Editing a minibinder against a bacterial NadR/Ttd14 AAA domain-containing protein

Target sequence: MKQIIKRIVFTGGPGGGKTLGVNPIKRKAKKLGWKVFICRETATDLLNAGFEISDKGICVKTFQEQIVLDQIHKEDMIYNIAKQHKYPKILIIHDRAIMDGMAYLSRKDFIDILKKHKLTITSIRKRYDAIFHLVSAAIGAEASYGSKTNKIRSEDLPKAQIVDEKTKKAWKPHRHIRVIDNSTAFKAKLKRLSDEVITYLKSIPT

Starting binder, 67 residues: SVSEFLSKQSKEDQALFYFLMRRAAKTLTSEEAARLFVEEFANDFLFPKPFKEELFEMLLRKMRRNR

Backbone model:
């Protein structure tokens, strides 16, 4: 029996709507015959365990390395378990993925972490069939009240805007990336995401 | 507290925090949506778990005022 397994990633900087977008898409994908698994991000779980990013705790690089390691393990575990299910079409939705670590580390530091674990940026990018980047609220969603952001120096940019740009750059070479921007109201943005994902799923040969 | 944690963040991150809370209060219409927003929001700003309930109550209060 041939099984189709697709892995899609929701990514982007803060406030883009990734988590709010997941459940409606899960429901629609199920109606199209997909068994859906969700791979949540791990950063919150690690922080809830009591890790400190401080002089008395661990540095950001160490924290990000543990996120990458935990994410690798969780993604592999979910994939291996999912393929053991007796469903012809399986969809795995990742709420962020390994590549998102590039938004918090220099390219060199991120590659060095990957090399220690026998991974490359290319190999990580190839794991996933489609990438959906939800542009951070820091970019174009400021609502223009005050129009105080007409001129922005790079050192004055909100951290969230920088994270979003770095995340998009990290994923951009992927063959199937879609950018969902802030050109519409937020509810319409989430509908645009849903429509892009469903269009992708309908395009897959069965 | 959320207030104390937030005061330790950059002014830019504080401004984004208030923008996102305002946008959420104006656009979200259900408690389920509010909880989902708070989960993503807390992850994005690395808020510890105890602050999530405080964030949720802050959002619900703002949503009620905007109705």
């Amino acid at each position: 029996m041939k099984q189709i397994i697709k892995r899609i990633v929701f990514t982007g900087g803060p406030g883009g709507g990734k988590t709010l977008g997941v459940n409606p898409i899960k429901r629609k994908a199920k109606k199209l015959g997909w068994k859906v698994f969700i791979c949540r991000e791990t950063a919150t779980d690690l922080l809830n365990a009591g890790f400190e990013i401080s002089d008395k705790g661990i540095c950001v690089k160490t924290f990000q390395e543990q996120i990458v390691l935990d994410q690798i393990h969780k993604e592999d575990m979910i994939y291996n378990i999912a393929k053991q299910h007796k469903y012809p079409k399986i969809l795995i939705i990742h709420d962020r993925a390994i590549m998102d670590g590039m938004a918090y580390l220099s390219r060199k530091d991120f590659i060095d972490i990957l090399k220690k674990h026998k991974l490359t940026i290319t190999s990580i990018r190839k794991r996933y069939d489609a990438i959906f980047h939800l542009v951070s609220a820091a970019i174009g969603a400021e609502a223009s009240y005050g129009s105080k952001t007409n001129k922005i120096r790079s050192e004055d940019l909100p951290k969230a805007q920088i994270v979003d740009e770095k995340t998009k750059k990290a994923w951009k070479p992927h063959r199937h990336i879609r950018v969902i921007d802030n050109s519409t109201a937020f509810k319409a943005k989430l509908k645009r995401l849903s429509d892009e994902v469903i269009t992708y799923l309908k395009s897959i040969p069965t | 507290s959320v207030s104390e944690f937030l005061s330790k963040q950059s002014k830019e991150d504080q401004a984004l925090f208030y923008f996102l809370m305002r946008r959420a209060a104006k656009t979200l219409t259900s408690e389920e949506a509010a909880r989902l927003f708070v989960e993503e929001f807390a992850n994005d700003f690395l808020f510890p778990k105890p602050f999530k309930e405080e964030l949720f109550e802050m959002l619900l209060r703002k949503m009620r005022r905007n109705r």

The target site includes a glycine-rich loop, P14 to G17, and the adjoining K18, T19 and L20. Around them lie R40 to N48, R96, A137 to A160, and F186. The binder approaches mainly with helices 2 and 3, and its starting design is the first lead. All structures and binding outcomes here are model predictions, and experiments might show otherwise.

Round 1. Binder A42, in helix 3, has no steady target contact. Does A42Q make a better or a worse binder?

Result: Neither; predicted binding stays comparable, and the edit is dropped. Q42 only grazes target T44. The pose shifts, trading contacts at target A137 and A138 for others at L157 and K159.

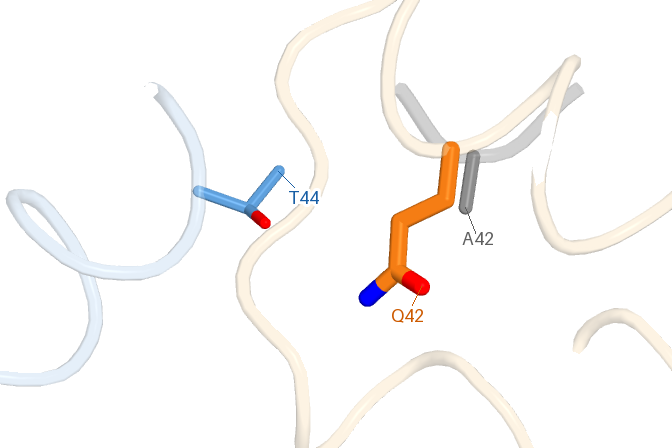
A42Q beside target T44, with the old side chain gray, the new one orange and target residues blue. Throughout, dashed lines are the polar contacts of just the one model drawn; the text follows the consensus of the predictions, so the two can differ.

Round 2. Binder loop residue L28 rests on target L20, while K52 in helix 4 brushes target T44. Would the binder bind better or worse after L28F+K52V?

Result: Worse, the model predicts, and no reliable pose emerges. The ring may fit poorly where leucine sat, but either edit could be responsible. Both are discarded.

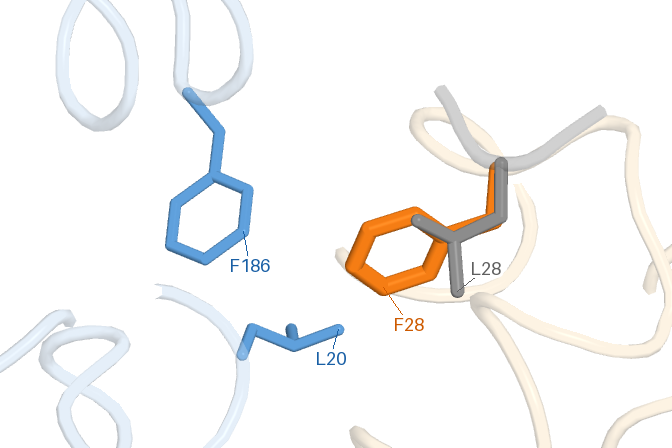
L28F with target L20 and F186.

Round 3. Binder F19, in helix 2, lies against target A137. In what direction, if any, would F19I move binding?

Result: Downward, by prediction, so F19 stays. The variant cannot be placed with confidence. This starting interface may depend on the ring's reach toward the small alanine.

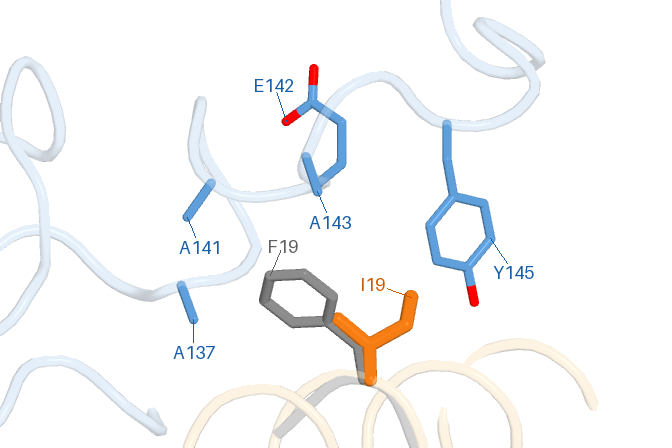
F19I overlaid on the earlier pose, near target A137 and Y145.

Round 4. Binder E12, in helix 2, contacts target P158. E40, in helix 3, forms a salt bridge with target K18 and leans on T19. Is E12S+E40Y a weaker or stronger partner?

Result: Weaker, it appears from the model, with no dependable pose, and the pair is rejected. Neutral tyrosine cannot replace the charge pairing with target K18, a plausible cause, though E12S may contribute.

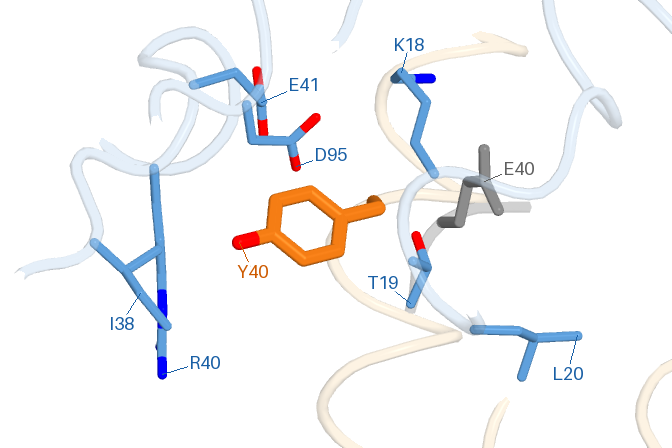
E40Y among target K18, T19 and R40.

Round 5. Binder K49, in helix 4, lies against target N48. Would K49G leave it binding any differently from the current lead?

Result: Yes, it is predicted to bind more strongly, and it becomes the current lead. G49 only lightly touches target L47 and N48. Removing the long side chain may let the backbones approach more comfortably.

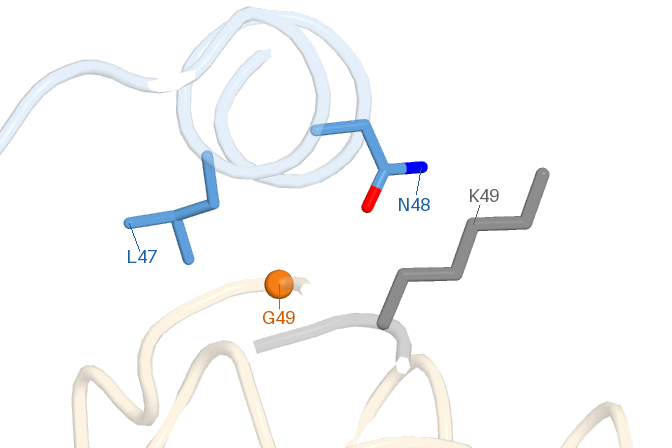
K49G next to target L47 and N48.

Round 6. Binder L20, in helix 2, sits on target G15, and E32 in helix 3 skims target N23. Does L20F+E32A improve the binder or worsen it?

Result: The prediction is a far worse binder with no trustworthy pose, so neither edit is kept. A rigid ring may crowd the target's glycine-rich loop, although E32A is not tested separately.

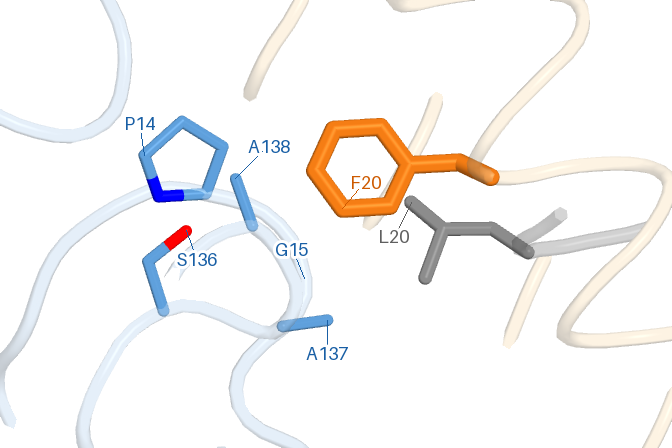
L20F near target P14, G15 and A137.

Round 7. Binder L16, in helix 2, nestles against target A137 and Y145, while G49 lightly touches target L47 and N48. Would binding be better or worse after L16Q+G49N?

Result: Far worse in the model, which finds no convincing placement. Glutamine puts a polar amide on a largely nonpolar patch, and asparagine restores bulk at 49. Either could hurt, and both are dropped.

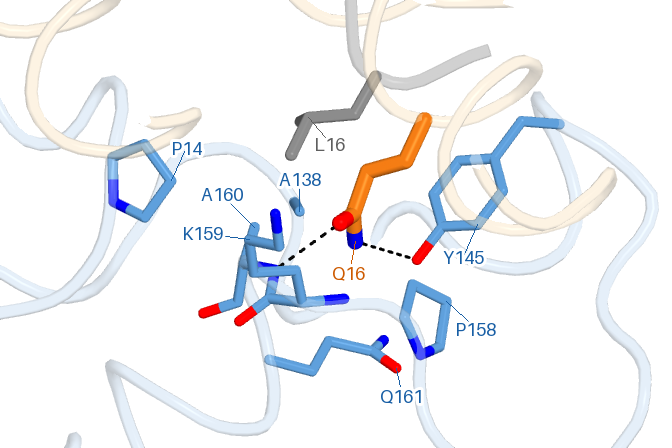
L16Q amid target P14, A138 and Y145.

Round 8. Binder E39, in helix 3, makes only faint contact with target T44. Which way, if at all, would E39K move binding?

Result: Sharply downward, as computed, leaving the pose uncertain and the current lead in place. The faint contact does not explain this. Target R40 is nearby, however, so reversing the charge may turn attraction into repulsion.

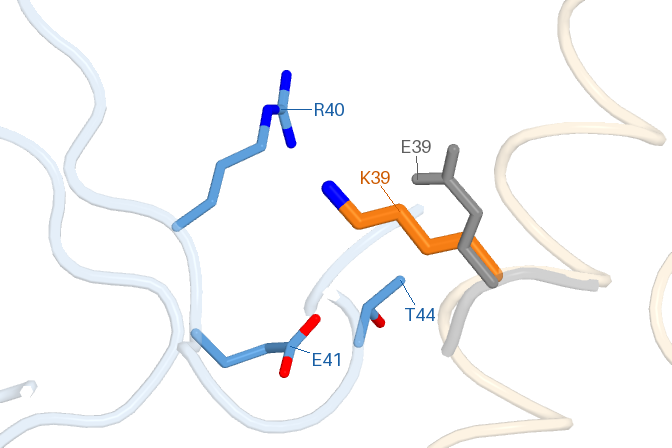
E39K facing target R40, E41 and T44.

Round 9. Binder F41, in helix 3, has no consistent contact with the target. Is the F41L variant a weaker or stronger partner?

Result: Stronger, the model suggests, and it takes over as the current lead. L41 makes no steady contact either, but the pose shifts. Binder E12 and D13 gain target K159, while L16 and F19 leave target A137, and A15 leaves Y145. The effect seems indirect, perhaps arising from how the binder's helices fit together.

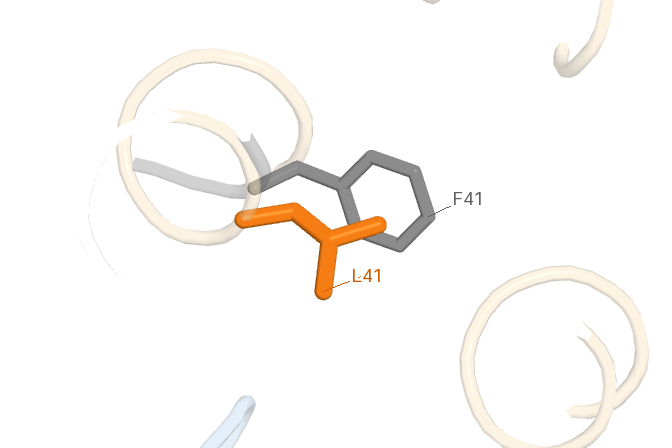
F41L, with no target residue close enough to draw.

Round 10. Binder K26, in helix 2, has no steady target contact, and N43 in helix 3 now just grazes target E41, A43 and T44. Would K26F+N43V bind any differently from the current lead?

Result: No, essentially no differently in the prediction, so the pair is set aside. F26 meets target Y145, and V43 meets target E41 and R96. Binder L16 loses target P14 and K52 loses T44, so gains and losses may cancel.

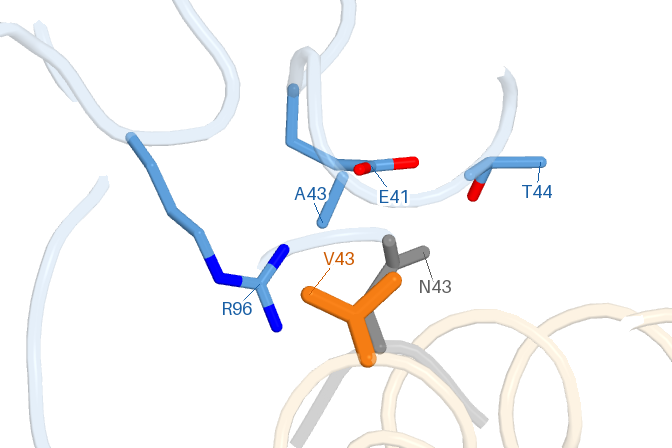
N43V with target E41, A43, T44 and R96.

Round 11. Binder L20 now rests on target P14 and A137. Does L20I give a better or a worse binder?

Result: Neither; modelled binding stays comparable, and L20 remains. Isoleucine keeps both contacts, suggesting that an aliphatic side chain of this size suffices.

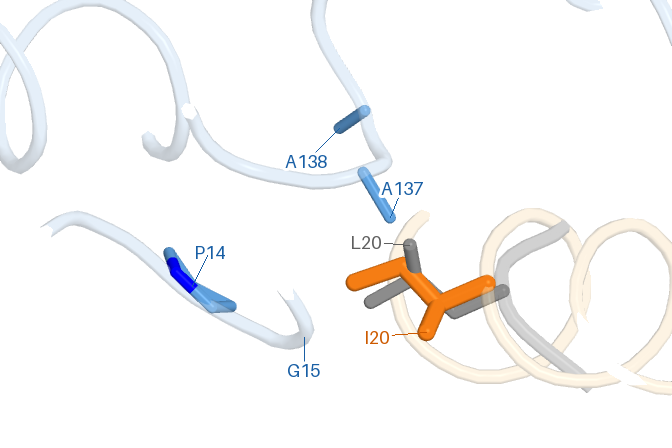
L20I against target P14 and A137.

Round 12. Binder L16 now contacts target P14, L157 and A160, while R22, also in helix 2, brushes target I152. Would binding be better or worse after L16Y+R22I?

Result: Worse, according to the model, and the pair is dropped. Y16 hydrogen-bonds to target S136 and the backbone of P14, A137 and A138, while I22 has no steady contact. The pose shifts, and binder E12 loses target K159. Burying a bulky, polar ring may cost more than its bonds return, though R22I could also be to blame.

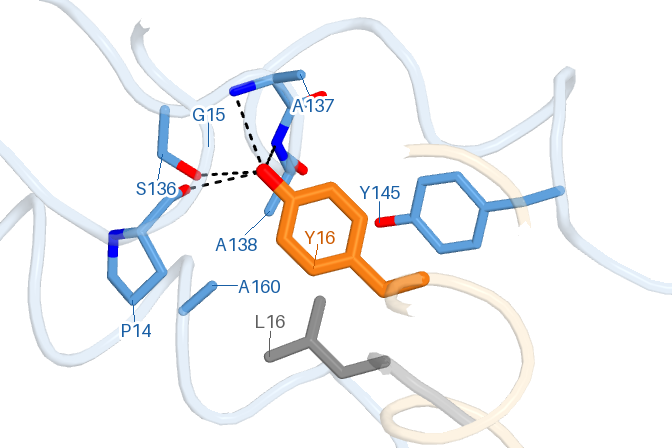
L16Y surrounded by target P14, S136, A137, A138 and Y145.

Round 13. Binder T27, in helix 2, skims target Y145, and N43 grazes target E41, A43 and T44. In what direction, if any, would T27E+N43G move binding?

Result: Upward, by prediction, making this the current lead. E27 lies against target A185 and F186 and hydrogen-bonds to the F186 backbone, while G43 keeps the same light contacts. Binder L20 and F37 also gain target G15. Glutamate's reach and glycine's small size could both help, but their shares are unknown.

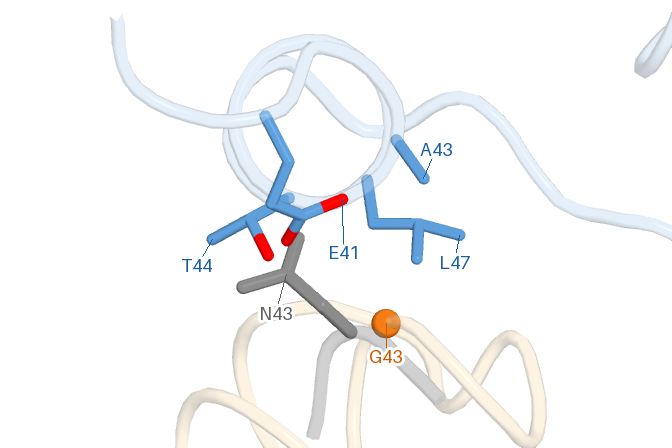
N43G beside target E41, A43, T44 and L47.

Round 14. Binder F19 now lies on target A138, Y145 and L157. Is F19V a weaker or stronger partner?

Result: Apparently neither, in the model, and F19 is retained. Valine keeps target A138 and L157 and swaps Y145 for I152. Given the earlier setback with F19I, tolerance for a smaller side chain probably depends on the pose and the rest of the interface.

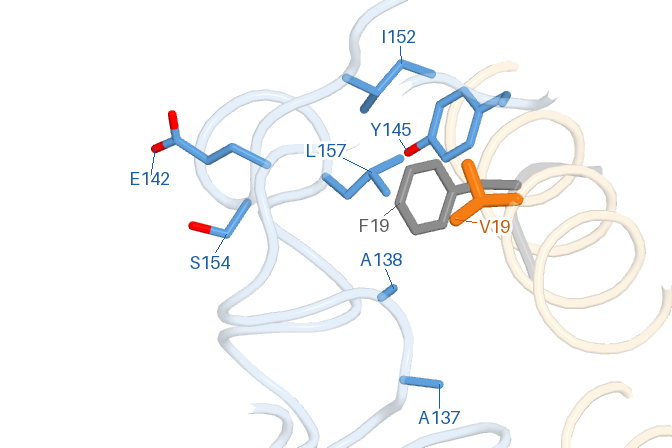
F19V near target A138, Y145, I152 and L157.

Round 15. Binder A42 now lightly touches target L47. Would A42Q, on this background, bind any differently from the current lead?

Result: No, predicted binding is essentially unchanged, and the edit is left out. Q42 hydrogen-bonds to target N48, but this may merely replace bonds both groups would make with water.

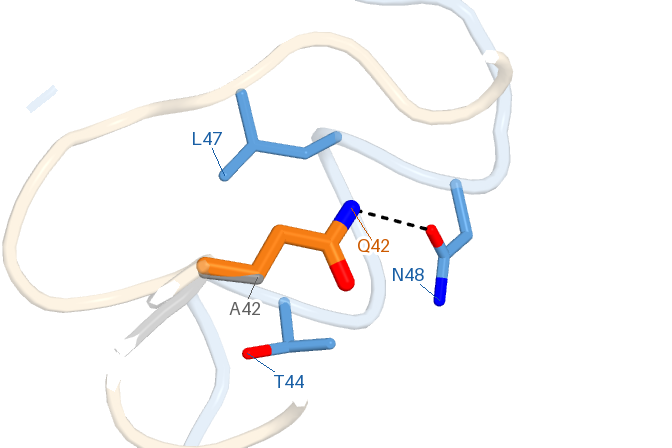
A42Q with target T44, L47 and N48.

The best design overall carries T27E+F41L+N43G+K49G. It has a confidently modelled interface and is predicted to bind far better than the start.

Its sequence: SVSEFLSKQSKEDQALFYFLMRRAAKELTSEEAARLFVEELAGDFLFPGPFKEELFEMLLRKMRRNR

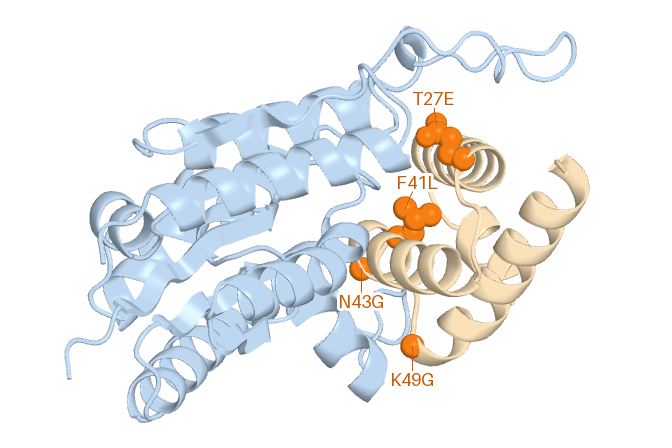
The final complex, with the target pale blue, the binder pale orange and side chains changed from the start as orange spheres.

The predictions favor acidic binder side chains facing the target's positive charges and glycine-rich loop. Binder E40 pairs with target K18 and hydrogen-bonds to the backbone from G16 to T19. Binder D44 pairs with target R96, E39 with R40, and D13 with K159, while E12 and E27 reach the backbone of target K159 and F186, respectively.

They also favor nonpolar packing from helix 2: leucine at binder 16, leucine or isoleucine at 20, and phenylalanine at 19, where valine is tolerated in the improved design. These cover target P14, A137, A138 and L157. In helix 3, binder L36 covers target T19 and L20, and F37 covers G15 and F186. Leucine is preferred at binder 41, and glycine suits 49, where it hydrogen-bonds to target L47 backbone to backbone.

The clearest edit to avoid is lysine at binder 39. Tyrosine at 40, phenylalanine at 20 or 28, and glutamine or tyrosine at 16 are suspect, though each is seen only in a pair. Added contacts alone do not guarantee better predicted binding.